Side-chain changes in a minibinder against a Sel1 repeat protein

The target was a bacterial Sel1 repeat family protein, or possibly one domain of it.

Target sequence: MAKFDPHELGPVIAGILSGAPPMPLDAGAPNSQMADRLRGLTADGLFPGQTINDPDMAAACLAAMWLRHGFLDDAHTLCQAIHTPTGSYWHGIMHRREGDYSNAKYWFRRVGDHPVFATLGAAARDIAALGDGPAARTMAAQDAWDPFYFIDMCEIAVGAGKPDDLLWRQVQRAEWEILFTFCRSGAIRGDRS

Starting minibinder, 90 residues: MDFERLARALYPVLKEMGISEEEIQYFLGFLRRLAERGDRRFLRHFNNFLRGYFNAVRLARLFLRILKDAGKLEGFSEKSREIIEKFLYK

Predicted complex (target, then binder):
Amino acid sequence: MAKFDPHELGPVIAGILSGAPPMPLDAGAPNSQMADRLRGLTADGLFPGQTINDPDMAAACLAAMWLRHGFLDDAHTLCQAIHTPTGSYWHGIMHRREGDYSNAKYWFRRVGDHPVFATLGAAARDIAALGDGPAARTMAAQDAWDPFYFIDMCEIAVGAGKPDDLLWRQVQRAEWEILFTFCRSGAIRGDRS
Amino acid sequence: MDFERLARALYPVLKEMGISEEEIQYFLGFLRRLAERGDRRFLRHFNNFLRGYFNAVRLARLFLRILKDAGKLEGFSEKSREIIEKFLYK
Repeated sequence: MAKFDPHELGPVIAGILSGAPPMPLDAGAPNSQMADRLRGLTADGLFPGQTINDPDMAAACLAAMWLRHGFLDDAHTLCQAIHTPTGSYWHGIMHRREGDYSNAKYWFRRVGDHPVFATLGAAARDIAALGDGPAARTMAAQDAWDPFYFIDMCEIAVGAGKPDDLLWRQVQRAEWEILFTFCRSGAIRGDRS
Repeated sequence: MDFERLARALYPVLKEMGISEEEIQYFLGFLRRLAERGDRRFLRHFNNFLRGYFNAVRLARLFLRILKDAGKLEGFSEKSREIIEKFLYK
């Protein structure tokens, strides 16, 4: 799997991701130092000097930046306006972070079989193979990515007072990076090749 | 526990949805019982509201979700239940 490197994604994206705090499994705290920067940003502004060929994918990238910094309301507003399976994906992630796990599952049912699931499933198995315990072994043995299983694992970890669980946070980060890369590619290229 | 602050934040949200006064008091009564027993899910959401991380609309949705999960939506009229169900999947 290709390594996620913010410095290859242009100066605006690299700047927004530089020093971003780790994402917990729950809502966490908004990174208030970034609020003004993110409010001054448009979806086009993420990609200076580039033509946007898919505005929904560009909007999804902006929603991902709000979410990366813990601004769930702003991410939510953007996701509600993106009427695609990928928009539903970010929408479901937002509800999973806030702890509305039933709503997260509702939006993941609207995602359907997403193109990133194969890549994410492989990444999640590799991460879980380095982990310990029965939940790690279950994830490592899965044939296909199961977003509903991951929602359940987040709910269990948060309910047990462990929103900073390392295994699931690594999987969550892989999910964010893989889906963001898919959205960025779609925003700029617009083709399916 | 500052339940009165919670009630003042949630009341206008439900009123604007068109939920009756009696039904709002039913909802707030349910939340008061959760607060009294120290329900962990309730406290987590309420603490995020007190910290300014959650606005009142998000808080209302999350607490109505808890009420639905507890099987307590039957305390609302059919019209109010339809309004609430639509709100829950925002």

The site on the target included a loop of small, uncharged residues (A27 to P30), an acidic group (D73, E98 and D100), and polar residues such as H76, H95, S102 and N103. All structures and binding effects described here were computed, and none was tested by experiment. Each variant was made from the best design so far.

1. R65Y replaced an arginine in binder helix 4 that lay against target D100 and S102 and formed a salt bridge with D100. Computed against the starting design, the mutation was strongly negative for binding. The variant could not be placed reliably on the target. Losing the charge while adding a rigid ring may have been responsible.

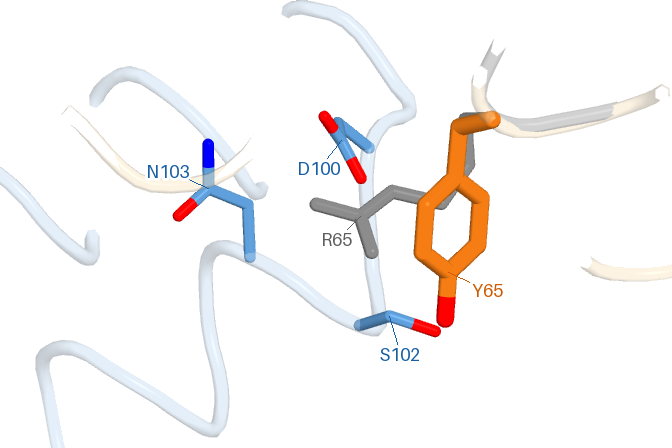
R65Y laid onto the earlier design's pose, with the old side chain gray, the new one orange, and target D100, S102 and N103 blue. The close-ups each come from a single predicted structure, whose polar contacts are dashed; a bond that most other predictions lack is treated as absent in the text.

2. R65S exchanged the same partner of target D100 for a small polar residue. The predicted effect, judged against the starting design, was a reduction in binding. S65 hydrogen-bonded to D100, while binder R61 and D69 gained hydrogen bonds to target H76 and S102, respectively. These apparently did not make up for arginine's charge and reach.

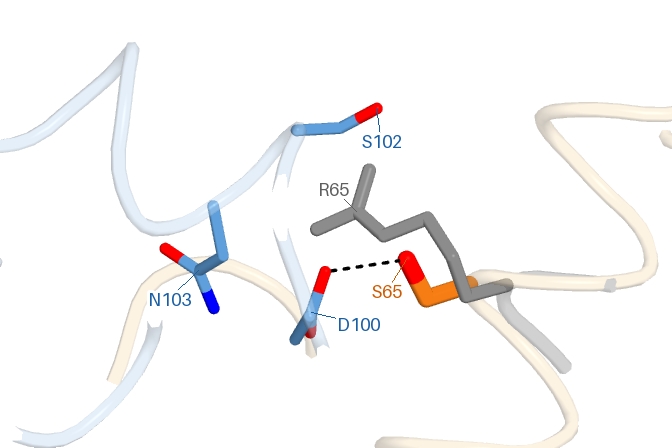
R65S beside target D100, S102 and N103.

3. N48G removed a side chain in binder helix 3 that only grazed target A27. Modeled binding deteriorated. G48 had no persistent target contact, and binder F54 no longer rested on target E98. Glycine's flexibility may have loosened the helix and the loop after it.

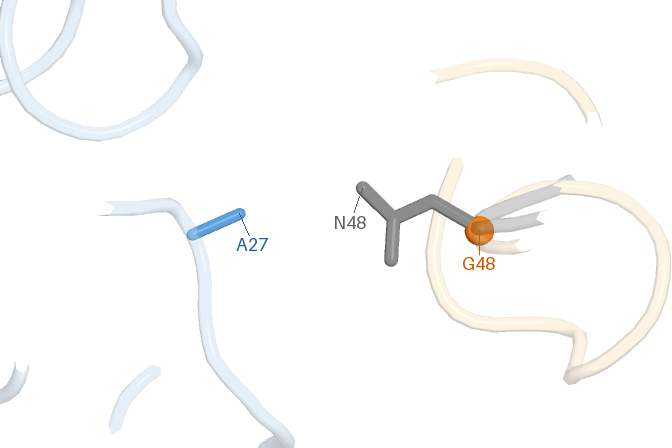
N48G beside target A27.

4. L88M altered a residue in binder helix 5 whose backbone hydrogen-bonded to target N103. The mutation was predicted to make the binder far inferior to the starting design. No dependable binding arrangement emerged. Methionine has the same backbone groups, so the original contact did not explain the result.

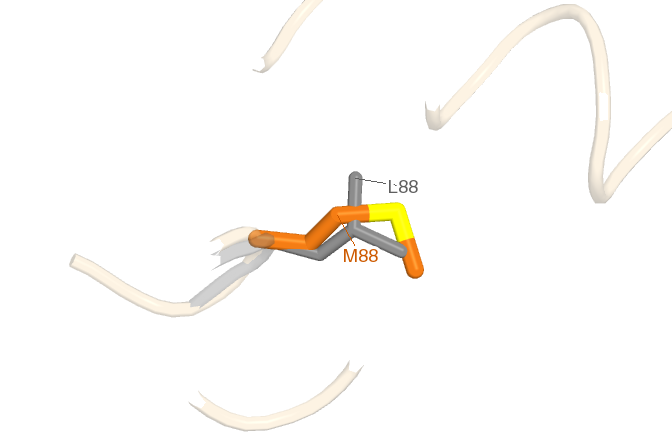
L88M, with no target residue near enough to be drawn.

5. R44S shortened a side chain in binder helix 3 that leaned on target V158. The computed outcome was about flat for binding, and the mutation was not kept. S44 made no lasting target contact, while binder R58 gained a hydrogen bond to target H76. The V158 contact probably mattered little, or its loss was offset.

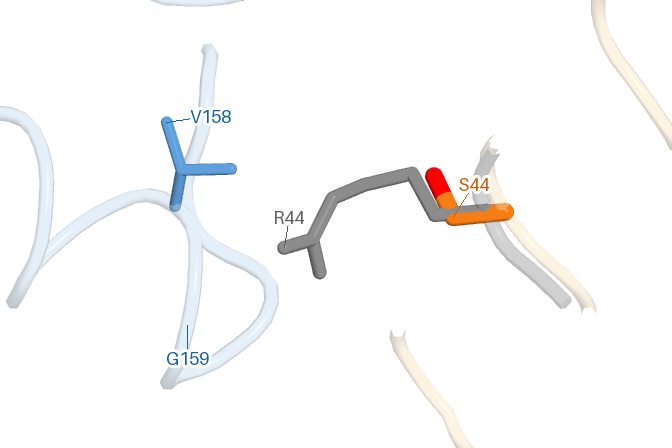
R44S beside target V158 and G159.

6. Y53L replaced a binder loop tyrosine that covered target G28, A29 and P30. Its expected effect was a reduction in binding. L53 touched the same residues, although binder R58 lost contact with target L72. A branched side chain may have matched this loop less well than a flat ring.

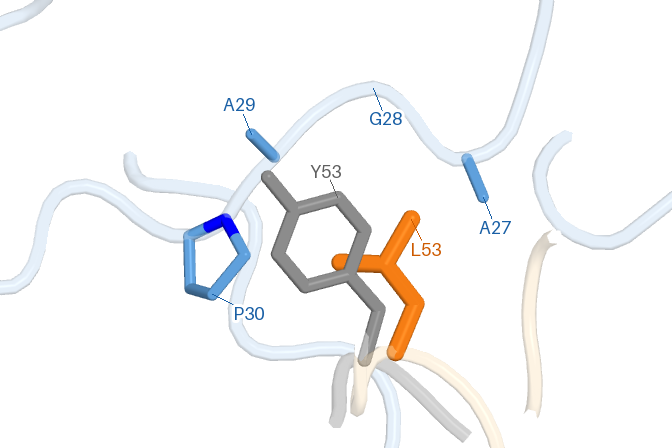
Y53L beside target A27, G28, A29 and P30.

7. L88S put a small polar residue where the binder backbone bonded to target N103. Predicted binding deteriorated sharply. The complex could not be modeled with confidence. Since methionine had also fared badly, leucine's particular shape may have helped position the binder's last helix.

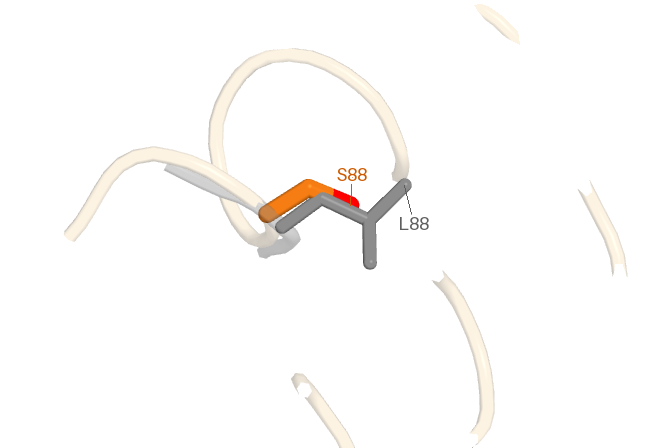
L88S, with no target residue within drawing distance.

8. A60L enlarged a residue in binder helix 4 that had no regular contact with the target. In predicted binding, the variant was roughly on par with the starting design, which was retained. L60 also stayed clear of the target, suggesting that this position had room for bulk but nothing to gain from it.

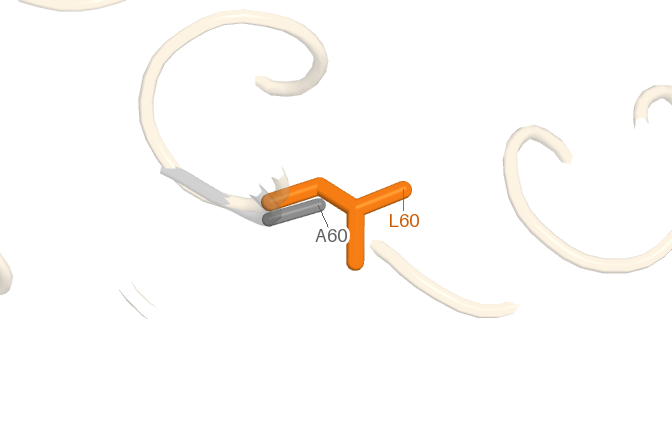
A60L, with no target residue close enough to appear.

9. R58Y replaced an arginine in binder helix 4 that touched target L72 and formed salt bridges with D73 and E98. The computed result was strongly negative for binding. The binder's placement became uncertain. A bulky, rigid ring probably fitted poorly between the acidic side chains.

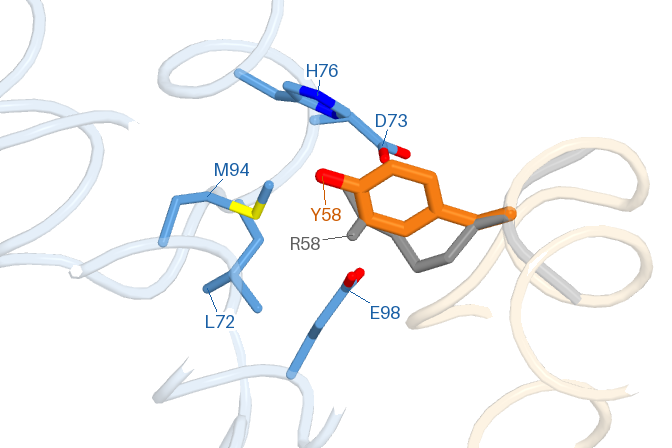
R58Y laid onto the earlier design's pose, near target L72, D73, H76, M94 and E98.

10. Y53D substituted a short acid for the ring lying across target G28, A29 and P30. The predicted effect was a large reduction in binding. D53 touched only P30. Binder F54 lost its packing against target A27 and E98, and binder N55 touched target D73 without its former hydrogen bond. A charge beside this largely nonpolar surface seemed to disturb the whole binder loop.

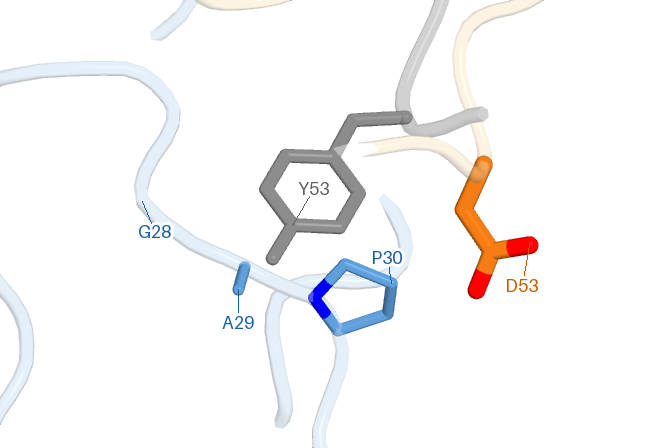
Y53D beside target G28, A29 and P30.

11. R61Y removed the arginine in binder helix 4 that made salt bridges to target E98 and D100. Modeled binding fell steeply. No convincing complex was obtained. Tyrosine presumably could not replace a positive group that engaged both acids at once.

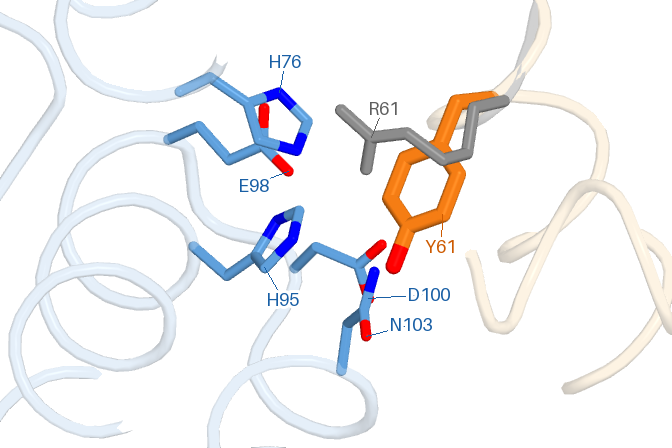
R61Y laid onto the earlier design's pose, near target H76, H95, E98, D100 and N103.

12. F54L changed the binder loop phenylalanine that sat against target A27 and E98. The variant was expected to bind far less well than the starting design. L54 only brushed those residues. Binder R61 lost its salt bridges and L62 its contact with target E98, although R58 gained contacts with target H76 and M94. The ring may have helped seat the neighboring helix.

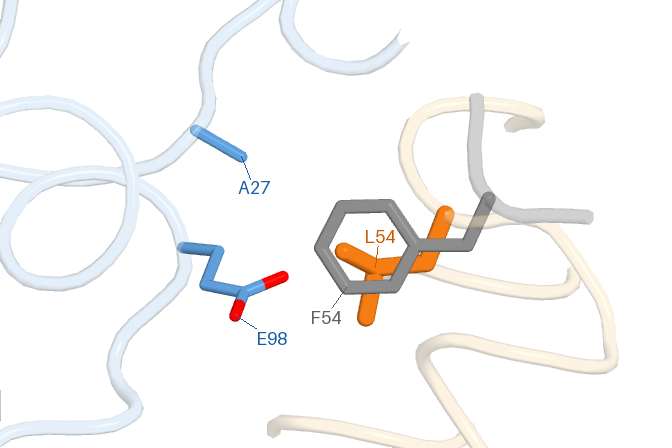
F54L beside target A27 and E98.

13. K90T replaced the binder's terminal lysine, whose backbone hydrogen-bonded to target H76, Q80 and H91. Computed against the starting design, the mutation was positive for binding, and this variant became the best design so far. The T90 backbone bonded instead to target H95 and N103. A shorter, neutral side chain may have let the chain end settle more favorably.

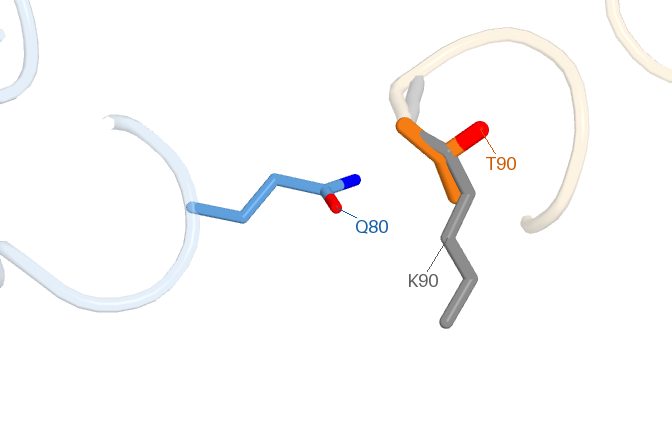
K90T beside target Q80.

14. Y53M, made with K90T in place, put a flexible side chain where tyrosine had covered target G28, A29 and P30. Judged against the best design so far, its predicted effect was a reduction in binding. M53 touched A27, A29 and P30. Like leucine, it preserved nonpolar contact but probably lacked the broad face that suited this loop.

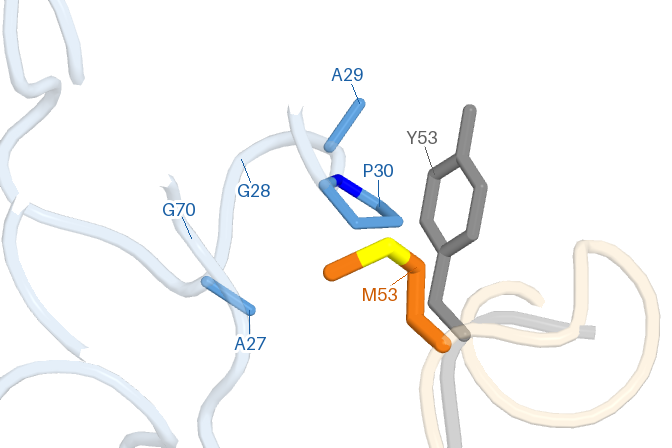
Y53M beside target A27 to P30 and G70.

15. R58Q introduced a neutral amide in place of the arginine that touched target L72 and paired with D73 and E98. Predicted binding improved over the K90T design, and both mutations were carried forward. Q58 lay against D73 and hydrogen-bonded to E98, while binder R65 lost its packing against target D100 but kept the salt bridge. Glutamine may have fitted this space better than arginine or tyrosine, at a lower cost of shedding water than a charged group.

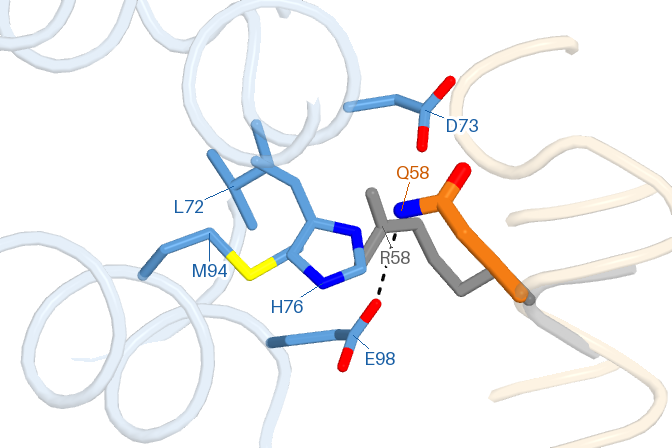
R58Q beside target L72, D73, H76, M94 and E98.

16. Q58K placed a positive charge where glutamine touched target D73 and bonded to E98. The mutation was predicted to make the binder inferior to the best design so far, and Q58 was retained. K58 formed salt bridges with both acids, while binder Y53 lost contact with target G28. Fit appeared to matter more than charge at this position.

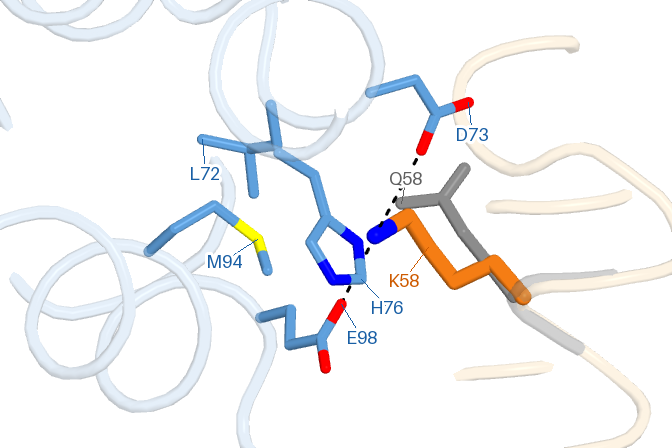
Q58K beside target L72, D73, H76, M94 and E98.

The best design overall was R58Q/K90T. Its predicted binding was far better than that of the starting design, and its interface was modeled with confidence.

Final sequence: MDFERLARALYPVLKEMGISEEEIQYFLGFLRRLAERGDRRFLRHFNNFLRGYFNAVQLARLFLRILKDAGKLEGFSEKSREIIEKFLYT

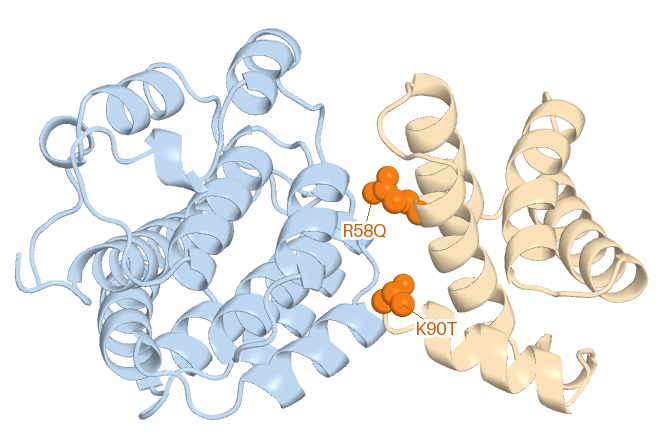
The final complex, with the target pale blue, the binder pale orange, and the R58Q/K90T side chains as orange spheres.

Against this target, the predictions favored aromatic rings at binder positions 53 and 54, next to the target's A27 to P30 loop, and arginines at 61 and 65, facing the acidic patch of E98 and D100. They preferred neutral, polar glutamine at 58 despite its acidic neighbors, leucine at 88, and threonine over lysine at 90. Binder N55, L62 and Y89 also contacted the target but were never varied, while positions 44 and 60 tolerated the mutations tried. The predictions argued against tyrosine at 58, 61 or 65, nonaromatic residues at 53 or 54 (especially aspartate at 53 and leucine at 54), and methionine or serine at 88. Glycine at 48, serine at 65 and lysine at 58 were also disfavored, though less severely.